Mutating a nanobody against a bacterial DUF1795 protein

The starting design was a 115-residue nanobody, with its binding loops laid across the strands and neighboring loops of a bacterial DUF1795 domain-containing protein.

Target: MTHEQHMILLKQHGQTAMGFDQDKAQHHFTLTANGGIIQVTALNPADQMTRDAIQQHLQQIAVAFGRGDFDKPLVTHGEVPPGVSAMQRHKDEITYTYEPLDRGGLVLIATSNADALQAIHDFLQYQIREHATGESPTVQK

Starting nanobody: EVQLVESGGGLVQTGDSLRLSCAASGSIDDFLMIAWFRQAPGKQRELVARVIGGIITSYADFAKVRFTISRDTAKQTVYLQMSSLRPEDTAVYYCAVRDLSGDYWGQGTQVTVSS

The two are predicted to dock like this:
């Protein structure tokens, strides 16, 4: 599979799982000292439909991840992402909090458990690679 | 238990600047969220500015140009720099933080902007 074919499939599976056009949104994945941040925003400030779909999606994944349900990443990527098994085992020690932003929103991920923290970082590093978003794969402060 | 004490409020004129301070009893590097809210009489408390995960700064529309949230880790202090103040900015301003245990609020500081 070529890189271009992989990105097309990722976009198609992402549209199915997330409910918005991936070409109209920007993803950012940030590793933090206590966990990380999944941020999604609409590229066009006036695109209320994409913004609202992003917000609905992020609220849904905050709830789903909190209960150990990672079906949406599986559908998007066609595999269980790195870190998911440990995040599921430690689900009671991880918080996922949705926060709105002007053009979308974010999920703030936090834990005090060291194994959960490493799993969250593995998961976010995988997301940076798979979405080709270009962020630093290191913990930001 | 985190203790927060706001200060720096007062009576000012339209167009003035004012810096609010919020002294925290714990390390402000450890907070998941740091925020300023305000509440005018008879209105709901509304977000002014926040820092999420120590990295992402977000402002309400009315604050985007005129207000700046910042912090000084050495002093365990959060700031809200307000400029070009207007009578509609009159409110009690609250500092708030979140850690893994929950949310904590200060008692508030009054800002009154006269014509």

Residues are numbered sequentially along each chain, not by an antibody scheme. Every structure and binding outcome here is a computer prediction, and none was measured.

In CDR1, the nanobody's Leu32 rested on the target's Asn34 and Ala110, and its Met33 on Glu99. In CDR2, Ile52 and Ile56 covered a hydrophobic patch formed by the target's Ile37, Leu106 and Leu108, while Ile55 reached Gln140. Arg50, also in CDR2, formed a salt bridge with the target's Glu99 and a hydrogen bond to the backbone of Pro100. CDR3 supplied another salt bridge to Glu99 through Arg98, and set Leu100 against the target's Ala110, Thr111 and Ser112. The framework's Lys64 paired with the target's Asp102, which also had the nanobody's like-charged Asp61 nearby.

A script chose the nanobody mutations. Each candidate was built on and compared with the baseline, the best design up to that point.

The first candidate changed isoleucine 55 to tyrosine and isoleucine 56 to methionine. Computed binding fell sharply. The isoleucines had lain against the target's Gln140, Ile37 and Leu106, but the candidate could not be placed reliably, so there were no new contacts to interpret.

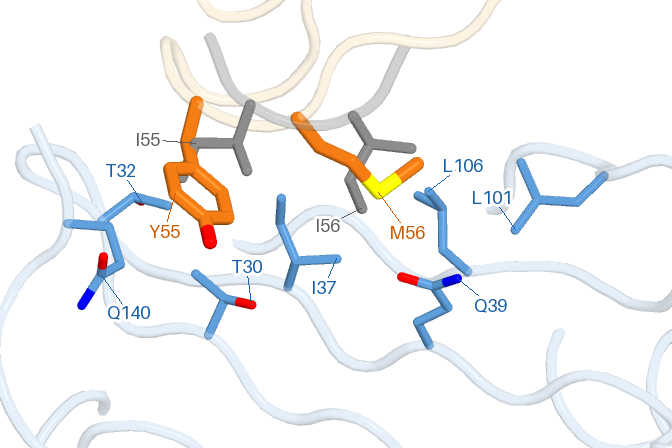
Tyr55 and Met56 near target Ile37, Leu106 and Gln140, with old side chains gray, new ones orange and target residues blue. Each close-up shows one of several predicted models, with close polar atoms joined by dashes; the text counts only contacts that most of the models share.

Next came arginine 50 to glycine and leucine 100 to glutamate, and predicted binding was far weaker. No dependable pose emerged. Glycine cannot reproduce the arginine's bonds to the target's Glu99 and Pro100, and glutamate brought a charge to the uncharged surface around Ala110, so either could have been costly.

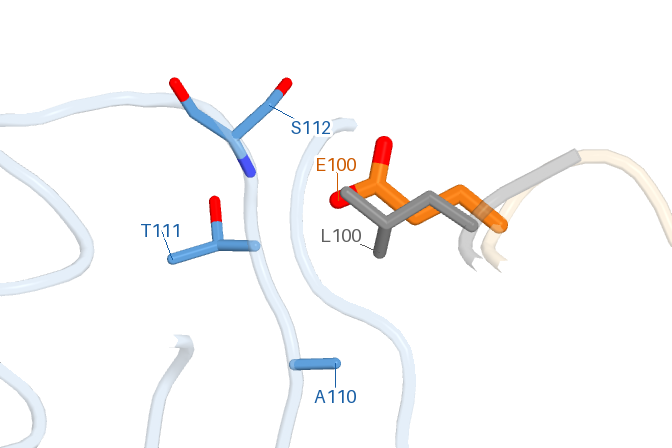
Leucine 100 to glutamate, overlaid on the earlier pose beside target Ala110, Thr111 and Ser112.

With methionine 33 to isoleucine and leucine 100 to phenylalanine, computed binding went up. Ile33 met the target's Leu108 instead of Glu99, a natural partner for a hydrophobic side chain. Phe100 kept the leucine's contacts and extended to the target's Asn34. Elsewhere, the nanobody's Ile55 gained the target's Lys141, while Arg98 lost its salt bridge. Fuller packing probably outweighed that loss, and both mutations entered the baseline.

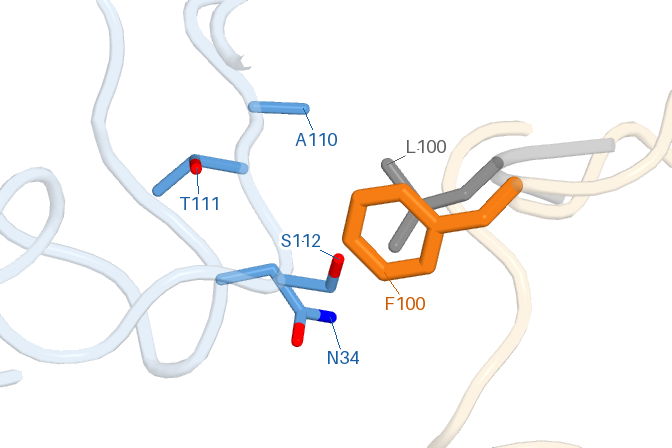
Leucine 100 to phenylalanine beside target Asn34, Ala110, Thr111 and Ser112.

Changing arginine 50 to asparagine and isoleucine 56 to tyrosine weakened predicted binding greatly. The short, neutral Asn50 lost the hold on the target's Glu99 and Pro100. Tyr56 stayed on Leu106 but traded Ile37 for Gln39 and Leu101. A new backbone hydrogen bond between the nanobody's Asp29 and the target's Asn34 evidently did not compensate.

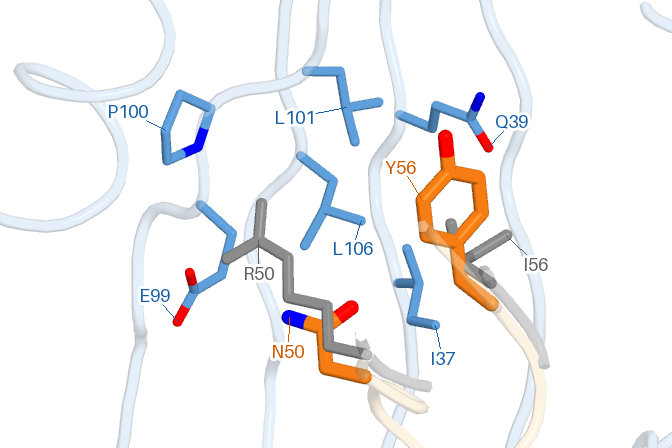
Asn50 and Tyr56 with target Ile37, Gln39, Glu99, Pro100, Leu101 and Leu106.

Glycine 54 to lysine, paired with isoleucine 56 to phenylalanine, sent computed binding far down. Lys54 only grazed the target's Ala33 and Asn34, where glycine had grazed Lys141. Like tyrosine, Phe56 left the target's Ile37 for Leu101, although the nanobody's Ile55 picked up Ile37. An aromatic ring may fit this spot poorly.

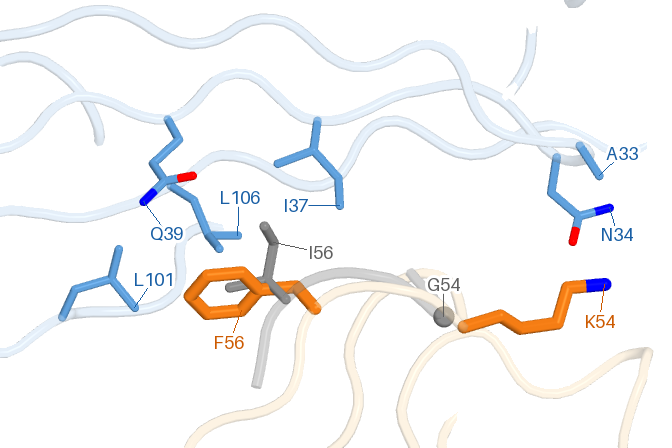
Lys54 and Phe56 with target Ala33, Asn34, Ile37, Leu101 and Leu106.

The next candidate combined arginine 50 to glycine with tyrosine 59 to lysine, and its predicted binding was much weaker. Lys59, like the tyrosine, only brushed the target's Asp102, whereas Gly50 gave up all the arginine's contacts with Glu99 and Pro100. That loss was the likelier cause.

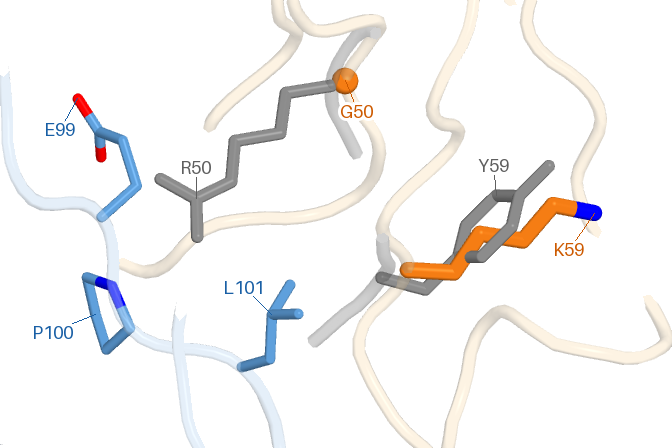
Gly50 and Lys59 with target Glu99, Pro100 and Leu101.

Isoleucine 52 to tryptophan and phenylalanine 100 to serine produced a steep drop in computed binding, and the pose became uncertain. Ile52 had sat against the target's Glu99, Leu106 and Leu108, where tryptophan may be too bulky. Serine would cover little of the surface that Phe100 had spanned.

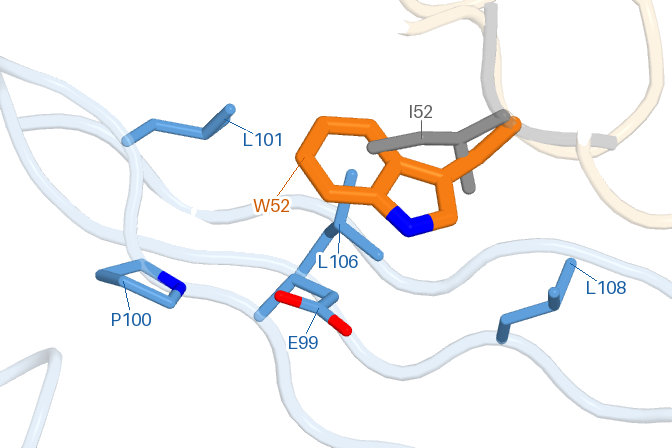
Isoleucine 52 to tryptophan near target Glu99, Leu106 and Leu108.

After leucine 32 to phenylalanine and isoleucine 55 to leucine, predicted binding was far weaker. Phe32 kept the target's Ala110 but exchanged Asn34 for Leu108, and the nanobody's Phe100 lost Asn34 too. Leu55 held the target's Gln140 and Lys141 but let go of Thr30. Both replacements were hydrophobic, which suggests that shape mattered as well.

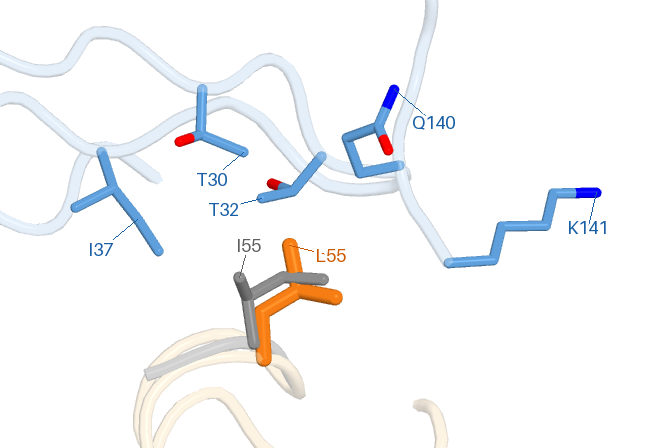
Isoleucine 55 to leucine near target Thr30, Gln140 and Lys141.

Serine 58 to asparagine, together with phenylalanine 100 back to leucine, lowered computed binding. Position 58 stayed in marginal contact with the target's Leu101, while Leu100 no longer reached Asn34 or Thr111. The nanobody's Ile33 and Arg98 engaged the target's Glu99 as Ile52 left it. This was consistent with a benefit from the broader phenylalanine, though Asn58 may have contributed.

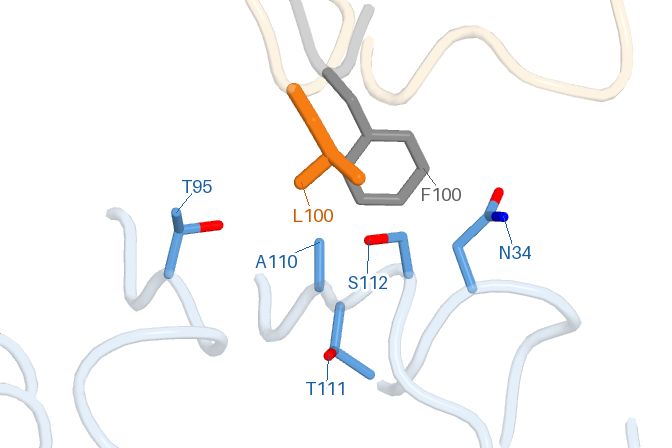
Phenylalanine 100 to leucine beside target Asn34, Ala110, Thr111 and Ser112.

When glycine 53 became leucine and arginine 98 became leucine, computed binding plunged, leaving no trustworthy pose. Gly53 had been just within reach of the target's Thr32, Ile37 and Leu108, perhaps with no room for a side chain. Arg98 had only skimmed the target's Thr97 and Glu99, though its charge may still have helped.

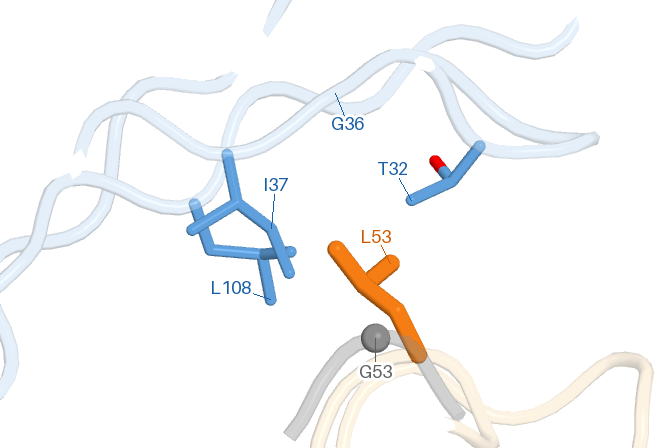
Glycine 53 to leucine, overlaid on the earlier pose near target Thr32, Gly36, Ile37 and Leu108.

Leucine 32 to methionine and glycine 54 to arginine made predicted binding much weaker. Without a reliable pose, the cause was unclear. The flexible methionine may have sat less well on the target's Asn34 and Ala110, and the arginine added positive charge near the target's Lys141.

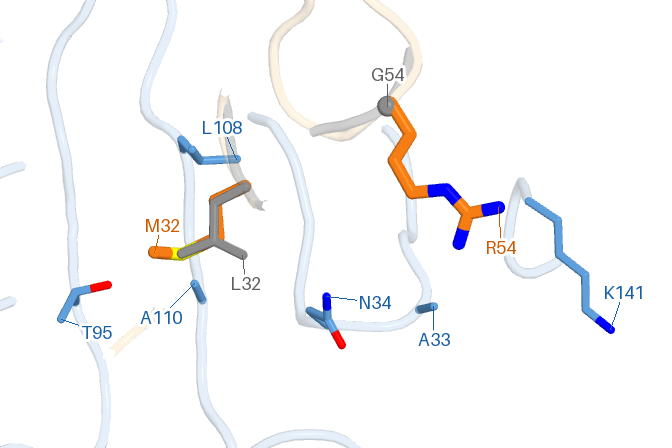
Met32 and Arg54 with target Asn34, Leu108, Ala110 and Lys141.

Another candidate carried isoleucine 56 to leucine and phenylalanine 100 to glutamate. Computed binding went down steeply, and the complex had no settled arrangement. Leucine branches farther from the backbone than isoleucine, which could alter the fit on the target's Ile37 and Leu106. Glutamate again put a charge where hydrophobic packing had been.

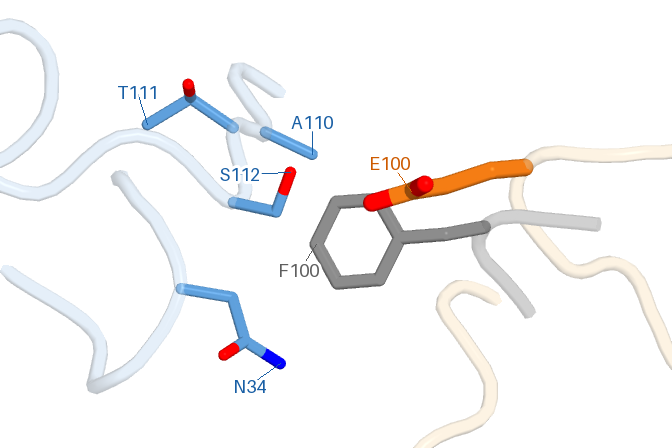
Phenylalanine 100 to glutamate beside target Asn34, Ala110, Thr111 and Ser112.

For serine 58 to lysine with phenylalanine 100 to asparagine, predicted binding was far weaker. This pose was also unreliable. Ser58 had made little contact with the target's Leu101, so losing the ring that stretched from the target's Asn34 to Ser112 seemed the more plausible explanation.

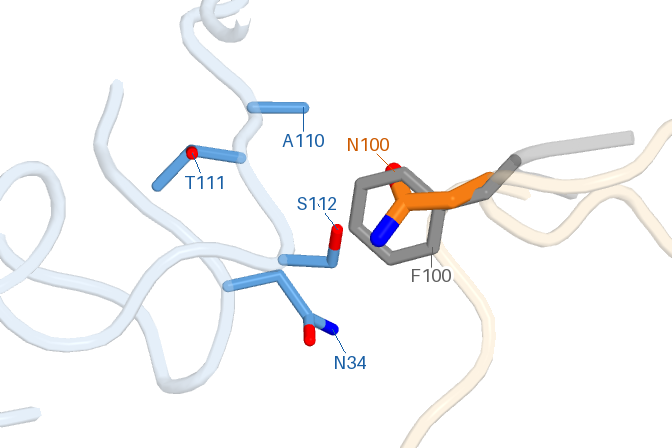
Phenylalanine 100 to asparagine beside target Asn34, Ala110, Thr111 and Ser112.

Arginine 50 to histidine and phenylalanine 100 to tryptophan brought a large fall in computed binding. Trp100 kept all the phenylalanine's partners, but the shorter, mostly neutral His50 lost the bonds to the target's Glu99 and Pro100. The nanobody's Ile33 gained Glu99, and its Ile55 lost Thr30. The contacts pointed mainly to position 50, leaving tryptophan's own effect unresolved.

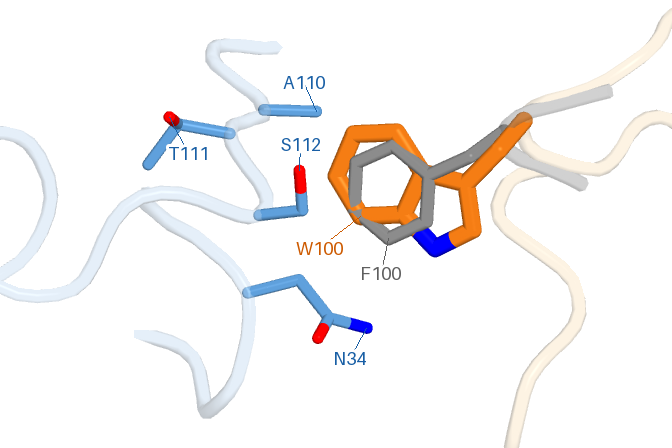
Phenylalanine 100 to tryptophan beside target Asn34, Ala110, Thr111 and Ser112.

Isoleucine 56 to valine and serine 58 to alanine gave stronger predicted binding. Val56 kept the target's Ile37 and Leu106, Ala58 remained at the fringe of Leu101, and the nanobody's Ile33 gained contact with Glu99. Valine preserves isoleucine's branching next to the backbone with less bulk, so the loop may have seated more comfortably. The pair, whose effects could not be separated, joined the baseline.

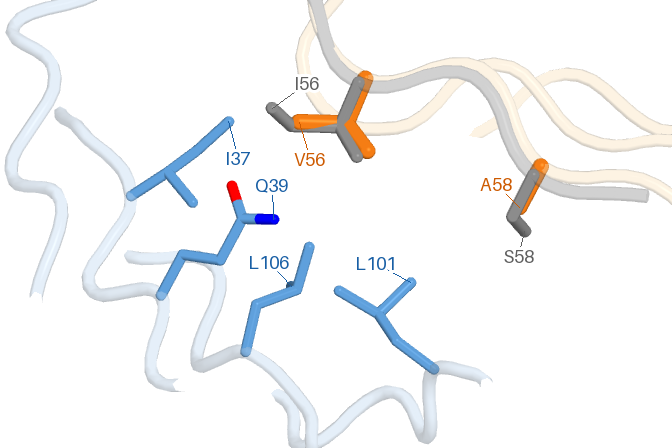
Val56 and Ala58 with target Ile37, Gln39, Leu101 and Leu106.

With aspartate 29 to lysine and valine 56 to glutamate, computed binding dropped heavily. Position 29 merely brushed the target's Asn34 before and after. Glu56 lost the target's Ile37 and set a carboxylate against Leu106, probably an unfavorable place for a charge.

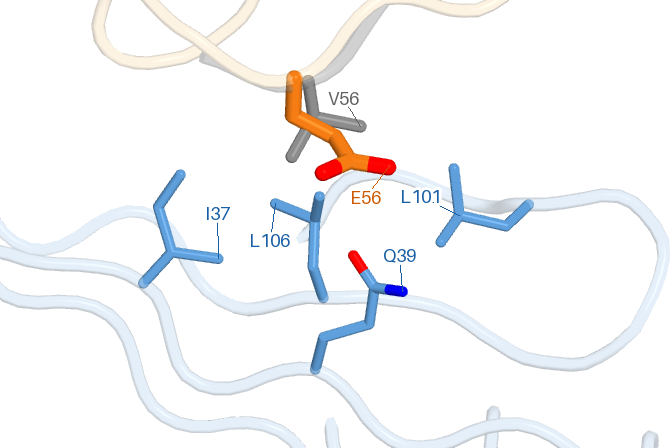
Valine 56 to glutamate near target Ile37, Gln39, Leu101 and Leu106.

Arginine 50 to asparagine and valine 56 to alanine left predicted binding much weaker. Asn50 lost the bonds to the target's Glu99 and Pro100, and the nanobody's Ile33 also slipped off Glu99. Ala56 only grazed the target's Ile37, Gln39 and Leu106, apparently too small to fill the patch.

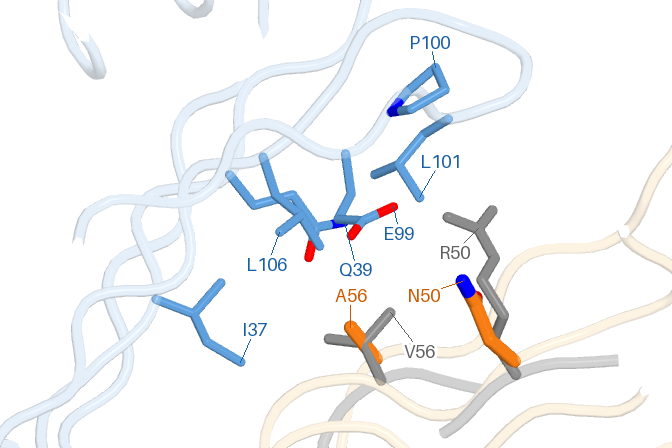
Asn50 and Ala56 with target Ile37, Gln39, Glu99, Pro100 and Leu106.

Glycine 54 to leucine and aspartate 99 to threonine raised computed binding. The glycine had been faintly in touch with the target's Lys141, but Leu54 made no lasting contact with the target, and neither did the nanobody's position 99 before or after. The contacts did not explain the gain, and both mutations were kept.

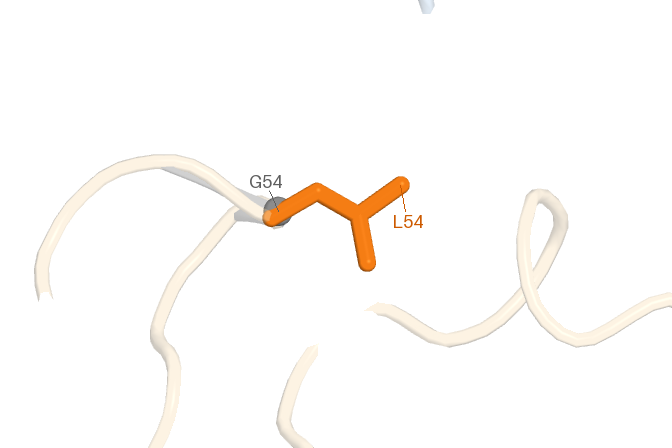
Glycine 54 to leucine, with no target residue close enough to be drawn.

That last candidate was the best overall, with a confidently modelled interface and far stronger predicted binding than the start. It carried Ile33, Leu54, Val56, Ala58, Thr99 and Phe100.

Final nanobody: EVQLVESGGGLVQTGDSLRLSCAASGSIDDFLIIAWFRQAPGKQRELVARVIGLIVTAYADFAKVRFTISRDTAKQTVYLQMSSLRPEDTAVYYCAVRTFSGDYWGQGTQVTVSS

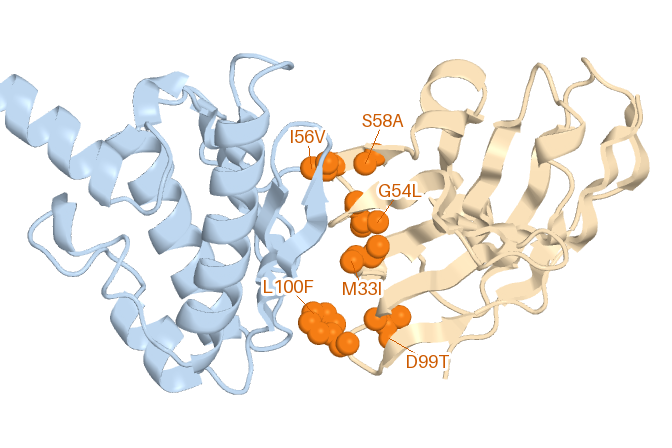
The final complex, with the target pale blue, the nanobody pale orange and the mutated side chains as orange spheres.

Because the mutations came in pairs, the preferences at single positions are inferences. The predictions favor a long, positively charged arginine at nanobody position 50, bonded to the target's Glu99 and the backbone of Pro100. Every candidate that replaced it had far weaker computed binding. At position 100 they favor a broad hydrophobic side chain, with phenylalanine covering the target's Asn34, Ala110, Thr111 and Ser112, and disfavor small polar or acidic residues.

Over the target's Leu106 and Leu108, the predictions favor compact, branched hydrophobic residues: isoleucine at nanobody positions 33 and 52, and valine at 56. Aromatic, acidic, very small or differently shaped residues at 56 all accompanied large predicted losses. Around this core, the favored nanobody keeps Leu32 on the target's Asn34 and Ala110, Ile55 on Thr30, Gln140 and Lys141, and the salt bridge from Lys64 to Asp102. It also retains glycine at 53 and avoids a positive charge at 54.